Side-chain replacements in a minibinder directed at a peptidylprolyl isomerase

The target was a peptidylprolyl isomerase, an enzyme that interconverts the cis and trans forms of peptide bonds preceding proline. Its binding site was a pocket of aromatic and aliphatic side chains, bordered by loops and charged residues.

Target sequence: MGVKKVITKPGKGGTPRKGDTVVMHYTGRLENGNKFDSSRDRNQPFETPIGVGRVIRGWDDGILGLGDDPAMQIGEHATLTITSDYGYGERGAGGVIPGGATLIFDVELIDIKRLGGEDPPKKEEL

Starting sequence of the 64-residue minibinder: MKIEELYYDKEYEGDILTLTFFYKDENGELQVIPQFIEYDLEEEDVTEEEIEEDTEEMLEELNR

Predicted structure:
């Protein structure tokens, strides 16, 4: 399966391209509901280049819409269900994530930062 | 909250070295971030100094 995205709140802004920096909030849980990380708990939006192998594959493919699901839009909330081959594999991670674990991420795409390229996806000024 | 330190595990598979990163939350509980770093050992000899520099850069980005 890899990654499956279910939109929980539709967005209406632009979509990311490979190499963009996405600004996200997320909460990651195991299938049993145990949380293993959350940017919301840190009160710090998470920023990462996307589509370039800096995050687990389920994020790259799920956020960019490289499978059967569409790309995320700015403002969108979604649930990503990521099988272990797109996550941490049979090894897992440090006894926190068991080997073979499916990951459930609740994600929000807050903004897109595009370096050295075309115009930003939005021009809203606050 | 600022993350004070990143911990990592190394995993070697063939010629690929993968680092998985962790931090301790306010309660001392280990958390796993979705970022990782892969090194292609066929293309370069990776030193411990390079790993530490990349880890510090990641920590700075998380605390931005």

In the starting model, a binder loop running from V32 to F36 lay across target residues Y26, F46, V55, I56, W59 and Y88. Around it, other parts of the binder met the target's D37, R42, R54 and R91. Each candidate was made from the best design so far, called the parent, and compared with it. All structures and outcomes reported here were computed predictions, plausible but untested by experiment.

The candidate carrying E11N was predicted to bind about as well as the parent. In the binder's first strand, glutamate and asparagine both rested against target R91, which suggested that the negative charge contributed little there. The replacement was not kept.

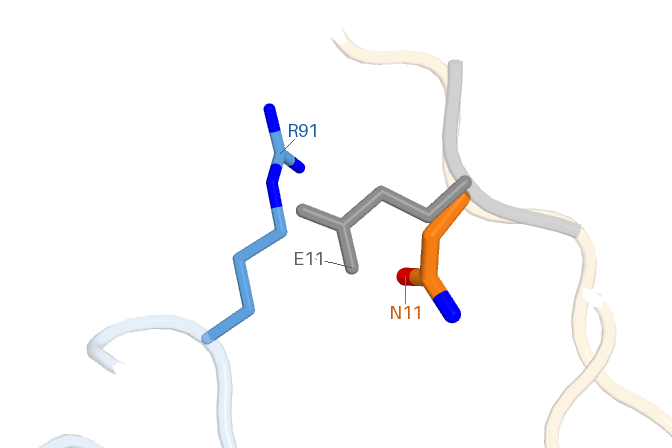
E11N beside target R91, with the old side chain in gray, the new one in orange and target residues in blue. In every panel, a dashed line is a polar contact in that particular model; a bond that most other predictions lack is treated as absent in the text.

Together, F22R, Q31I and E61P gave worse predicted binding. In the parent, binder F22 had touched target A93 and G94, binder Q31 had lain against target F36 and D37, and binder E61 had formed a salt bridge with target R54. The candidate could not be placed reliably on the target, so its contacts were unknown and no single replacement could be blamed. All three were discarded.

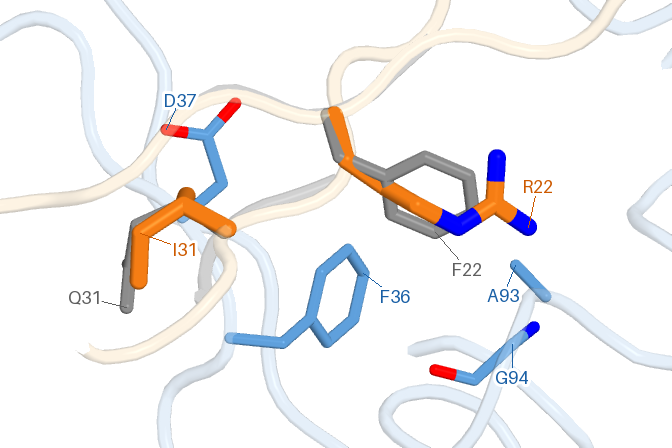
Q31I and F22R, with target F36, D37, A93 and G94.

With F36I, the binder was predicted to bind better, and this candidate became the parent. The loop phenylalanine had lain along target G53, R54, V55 and I56. Isoleucine kept the contacts with R54, V55 and I56, along with the main-chain hydrogen bond to R54. A compact, branched hydrophobe may have suited this stretch better than a ring, although the contacts alone did not explain the gain, since a few with target A93 and D37 were lost elsewhere.

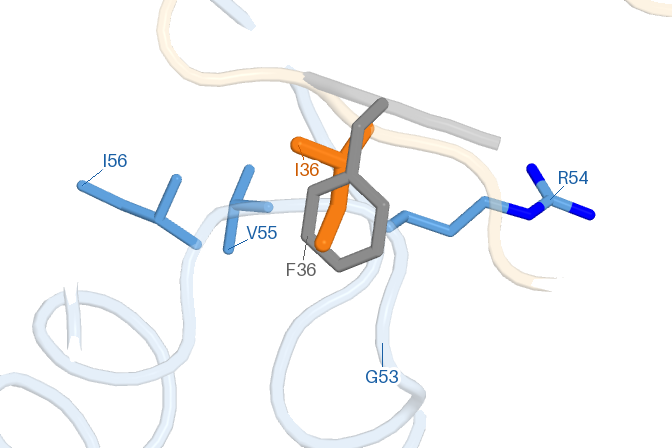
Binder replacement F36I, with target G53, R54, V55 and I56.

Q35S, in the same loop, improved predicted binding and was carried forward. Glutamine had leaned on target F46, whereas serine only grazed F46, R54 and V55. The improvement therefore came with less contact at this position, perhaps because a short side chain let the loop settle more easily.

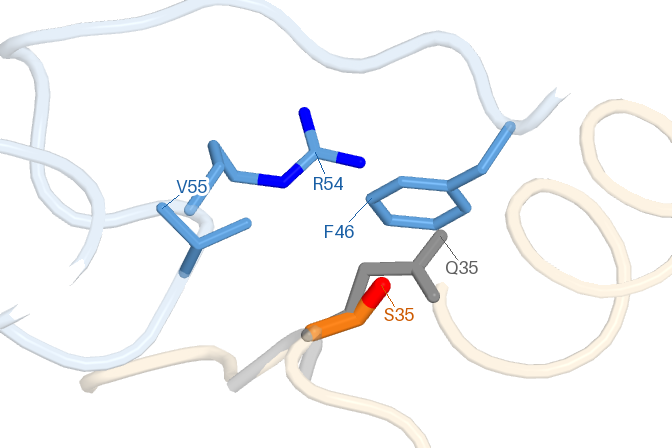
Q35S, with target F46, R54 and V55.

The helix replacement E53R was predicted to bind better and joined the parent. Neither glutamate nor arginine made a lasting contact with the target, so the interface offered no direct explanation. An effect of the charge reversal within the binder itself was one possibility.

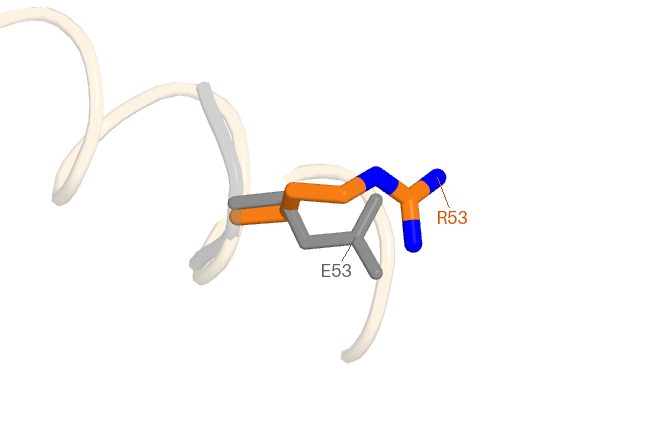
E53R in the binder, with no target residue near enough to be drawn.

I33P left predicted binding essentially unchanged and was not adopted. This loop position hydrogen-bonded to target Y88 through its backbone, and proline preserved that bond. Elsewhere, a salt bridge from binder R64 to target E47 and a contact from binder Y23 to target D37 appeared, while binder L30 parted from target V96.

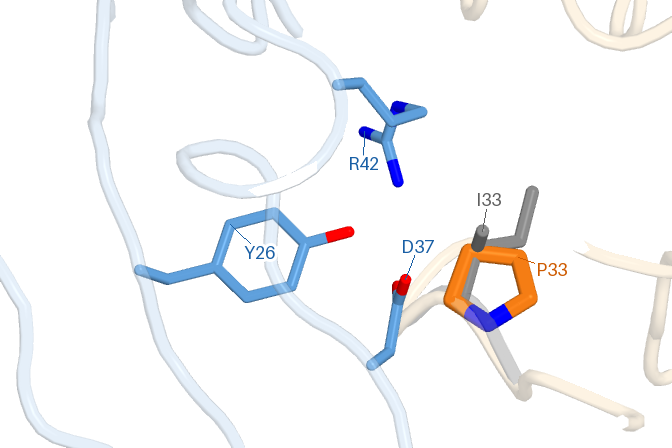
I33P, with target Y26, D37 and R42.

The S35P candidate was predicted to bind far worse, so serine stayed. Proline restored contact with target F46 at this position, but its neighbours shifted: binder P34 exchanged target F46 for V55, and binder I36 no longer rested on target R54. Proline restricts backbone rotation, and here it probably forced the loop into a less suitable shape.

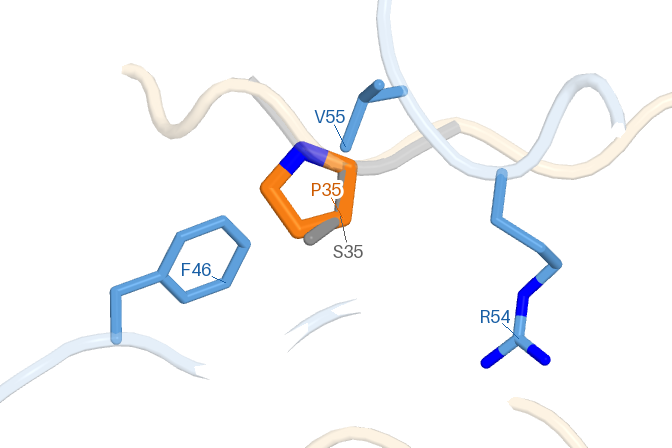
S35P, with target F46, R54 and V55.

E61D made no appreciable difference to predicted binding, and the parent was retained. Glutamate had reached from the binder helix to form a salt bridge with target R54, whereas the shorter aspartate held no persistent contact. The bridge thus appeared dispensable, as ion pairs exposed to water often are.

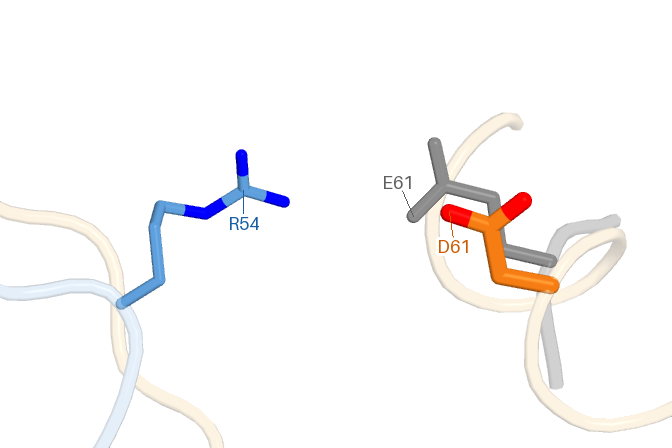
E61D, with target R54.

Predicted binding was worse with M58G, which was set aside. Methionine had only brushed target R54, and glycine had no stable contact. Binder M1 also lost its main-chain hydrogen bond to target R42, although binder K10 gained a bond to target R91. Since glycine tends to destabilize helices, the cost may have arisen mainly in the binder's own fold.

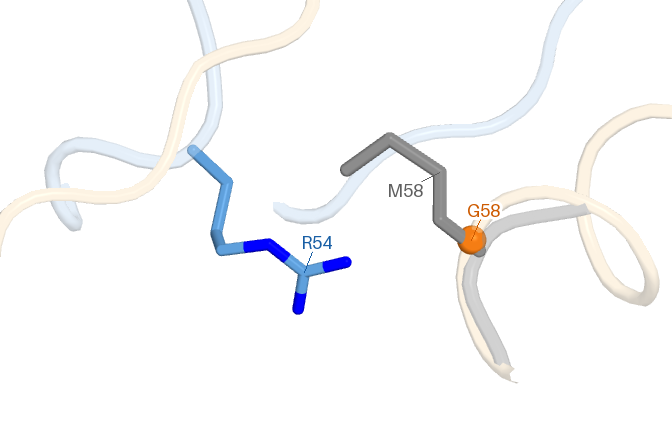
M58G, with target R54.

Y23Q, in the second strand, was predicted to bind worse and was not kept. Tyrosine had hydrogen-bonded to target D37 and R42 while lying against the arginine. Glutamine made neither bond and scarcely reached R42. A polar group was apparently insufficient without the long, rigid ring to position it.

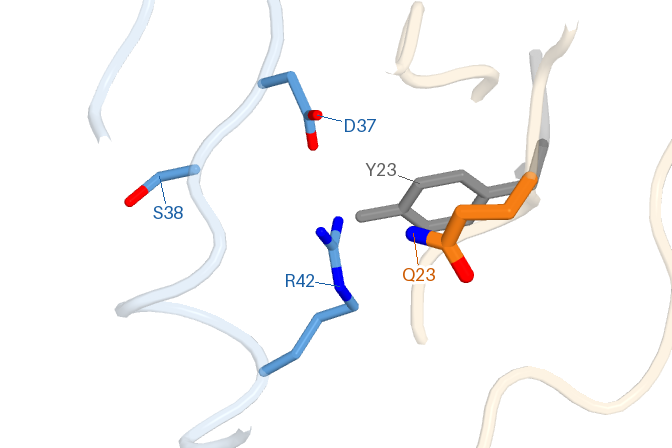
Y23Q, with target D37, S38 and R42.

The candidate combining E11V, F22Y and I33P was predicted to bind better, and all three replacements passed into the parent. Each kept its predecessor's target partner: valine lay against R91, tyrosine against G94, and the proline backbone bonded to Y88. Binder Y23 also regained its packing against target D37. Valine favors strands and proline can stiffen a loop, but I33P alone had been neutral and the other two were not isolated, so the gain could be assigned only to the combination.

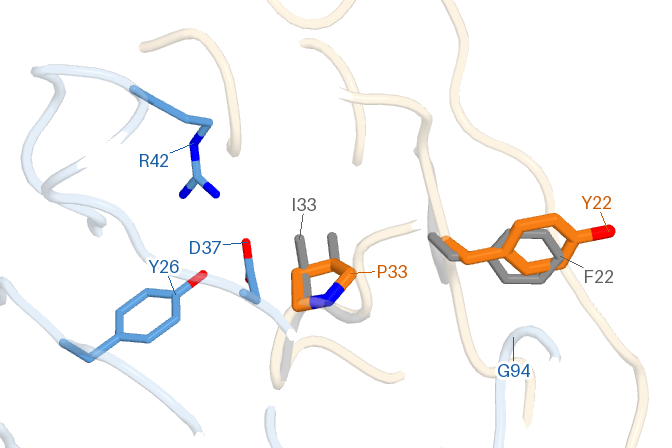
I33P and F22Y, with target Y26, D37, R42 and G94.

P33R made predicted binding far worse and was rejected. Arginine kept the backbone bond to target Y88 and added a salt bridge to target D37, but it also brought a positive charge close to target R42. Binder M1 lost its hydrogen bond to R42, binder I3 lost contact with that residue, and binder Y23 lost its hydrogen bond to D37. Repulsion and the disturbance of this network probably outweighed the new ion pair.

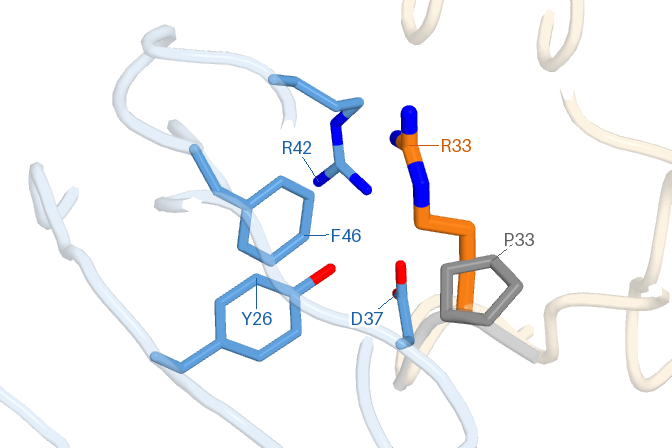
P33R, with target Y26, D37, R42 and F46.

With I37W, in the binder's fourth strand, predicted binding stayed level and the parent stood. Isoleucine had made only glancing contact with target R54. Tryptophan lay against it more fully, as did binder M58, and binder R64 met target E47. Additional contact at this charged edge seemed to bring little benefit.

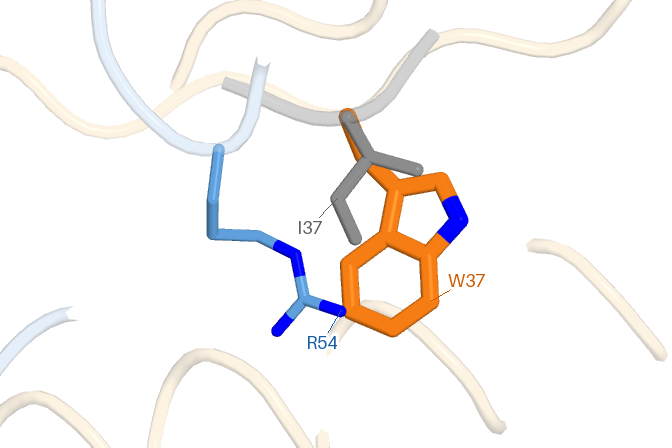
I37W, with target R54.

The Y23L candidate was predicted to bind far worse and was dropped. Leucine could not supply the tyrosine's hydrogen bonds to target D37 and R42, and it hardly touched the arginine. The bond from binder M1 to target R42 also disappeared, as did contacts from binder Q31 and V32 to target F36 and A93, respectively. A purely hydrophobic side chain appeared poorly matched to this charged pair.

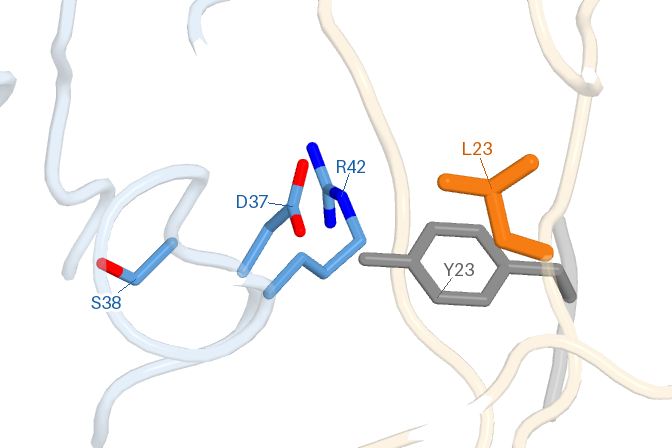
Y23L, with target D37, S38 and R42.

For P33N, predicted binding was comparable to the parent's, and proline was retained. Asparagine kept the backbone bond to target Y88 and added hydrogen bonds to target Y26 and D37. These may only have repaid the cost of removing water from the amide. Unlike arginine, it brought no positive charge toward target R42, which could explain why it was tolerated.

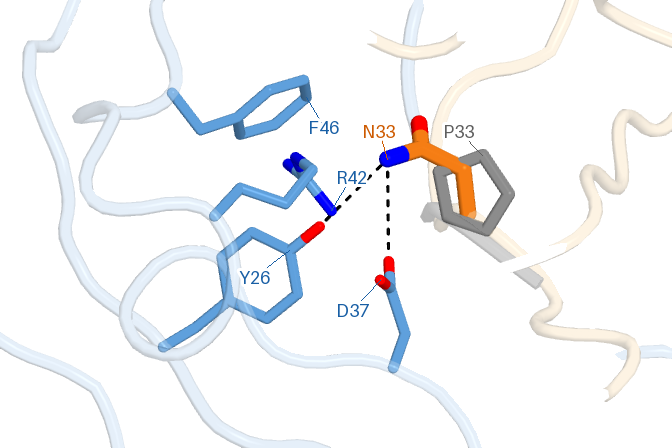
P33N, with target Y26, D37, R42 and F46.

T20H led to worse predicted binding and was not carried forward. Both threonine and histidine lay against target Y88 from the binder's second strand, so the contacts did not account for the difference. The smaller, branched threonine may have fitted the space or supported the strand better.

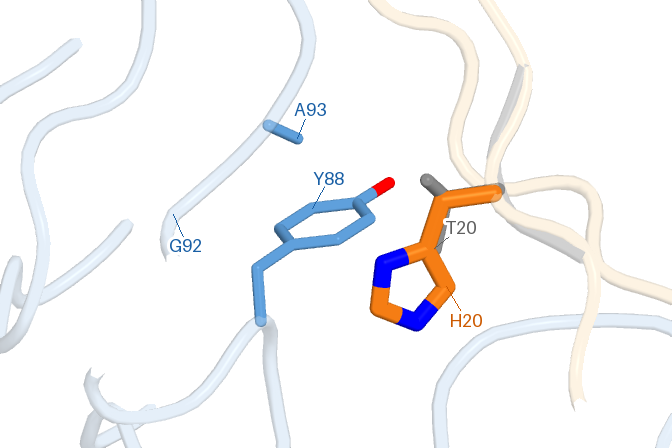
T20H, with target Y88, G92 and A93.

With Y23R, the design was predicted to bind far worse, and tyrosine remained. Arginine still touched target R42, but it placed like charges together and lost the hydrogen bonds to target D37 and R42. The hydrogen bond from binder M1 and the contact from binder I3 to R42 were also lost, and new hydrogen bonds from binder Y22 and Q31 did not compensate. Glutamine, leucine and arginine had all forfeited the tyrosine's hydrogen bonds, pointing to these as a likely source of its advantage.

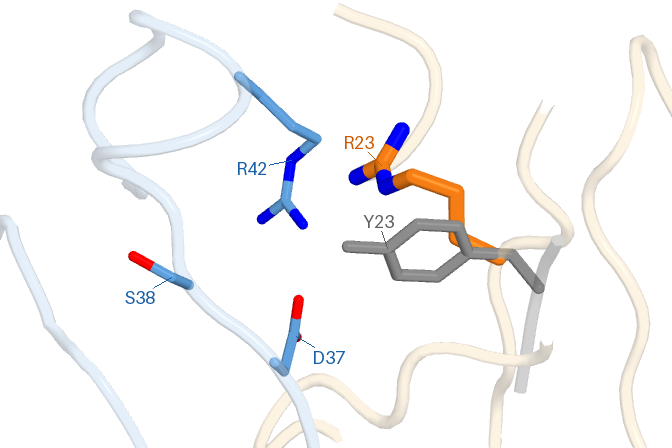
Y23R, with target D37, S38 and R42.

P34M was predicted to bind far worse than the parent and was discarded. Proline had sat against target Y26, F46 and W59, with a main-chain hydrogen bond to target I56. Methionine touched the same aromatic residues as well as target V55, I56 and F105, but that bond was lost, and the hold of binder M1 and Y23 on target R42 loosened. The pocket seemed to favor the compact ring and backbone geometry of proline over broader hydrophobic contact.

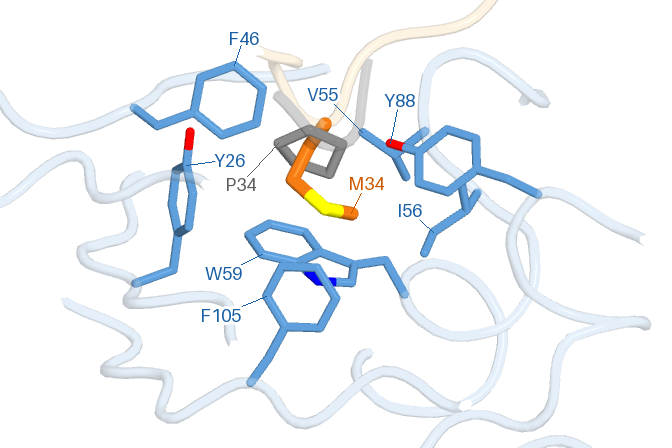
P34M, with target Y26, F46, V55, I56, W59, Y88 and F105.

The best design overall carried E11V, F22Y, I33P, Q35S, F36I and E53R. It was predicted to bind far better than the starting design, and its interface was modelled with confidence.

Final sequence: MKIEELYYDKVYEGDILTLTFYYKDENGELQVPPSIIEYDLEEEDVTEEEIERDTEEMLEELNR

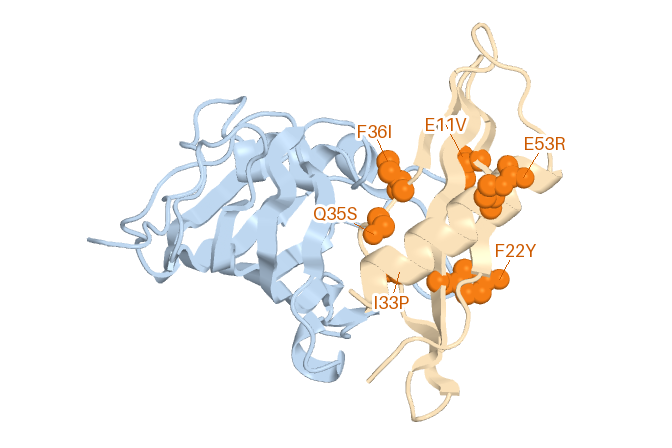
The whole final complex, with the target in pale blue, the binder in pale orange and the side chains that differ from the start as orange spheres.

The predictions favored a binder whose loop seated P34 in the target's aromatic pocket and was held by backbone hydrogen bonds from binder positions 32, 33, 34 and 36 to target F36, Y88, I56 and R54, respectively. Within that loop, serine was preferred to glutamine at 35 and isoleucine to phenylalanine at 36, while 33 accepted the uncharged isoleucine, proline or asparagine. Binder V32 lay among target Y88, A93, V96 and I97 but was never varied. Outside the loop, the models favored tyrosine at binder position 23 to engage target D37 and R42, and the compact threonine over histidine at 20. Binder V11 and Y22 were supported only in combination with P33, and binder R53 helped without a lasting target contact.

The predictions disfavored positive charge near target R42 from binder position 23 or 33, loss of the tyrosine at 23, methionine at 34, proline at 35 and glycine at helix position 58. Added bulk at binder position 37 and loss of the salt bridge at 61 changed little. Overall, predicted binding appeared to depend more on preserving the loop's geometry and the polar network around target D37 and R42 than on adding contacts.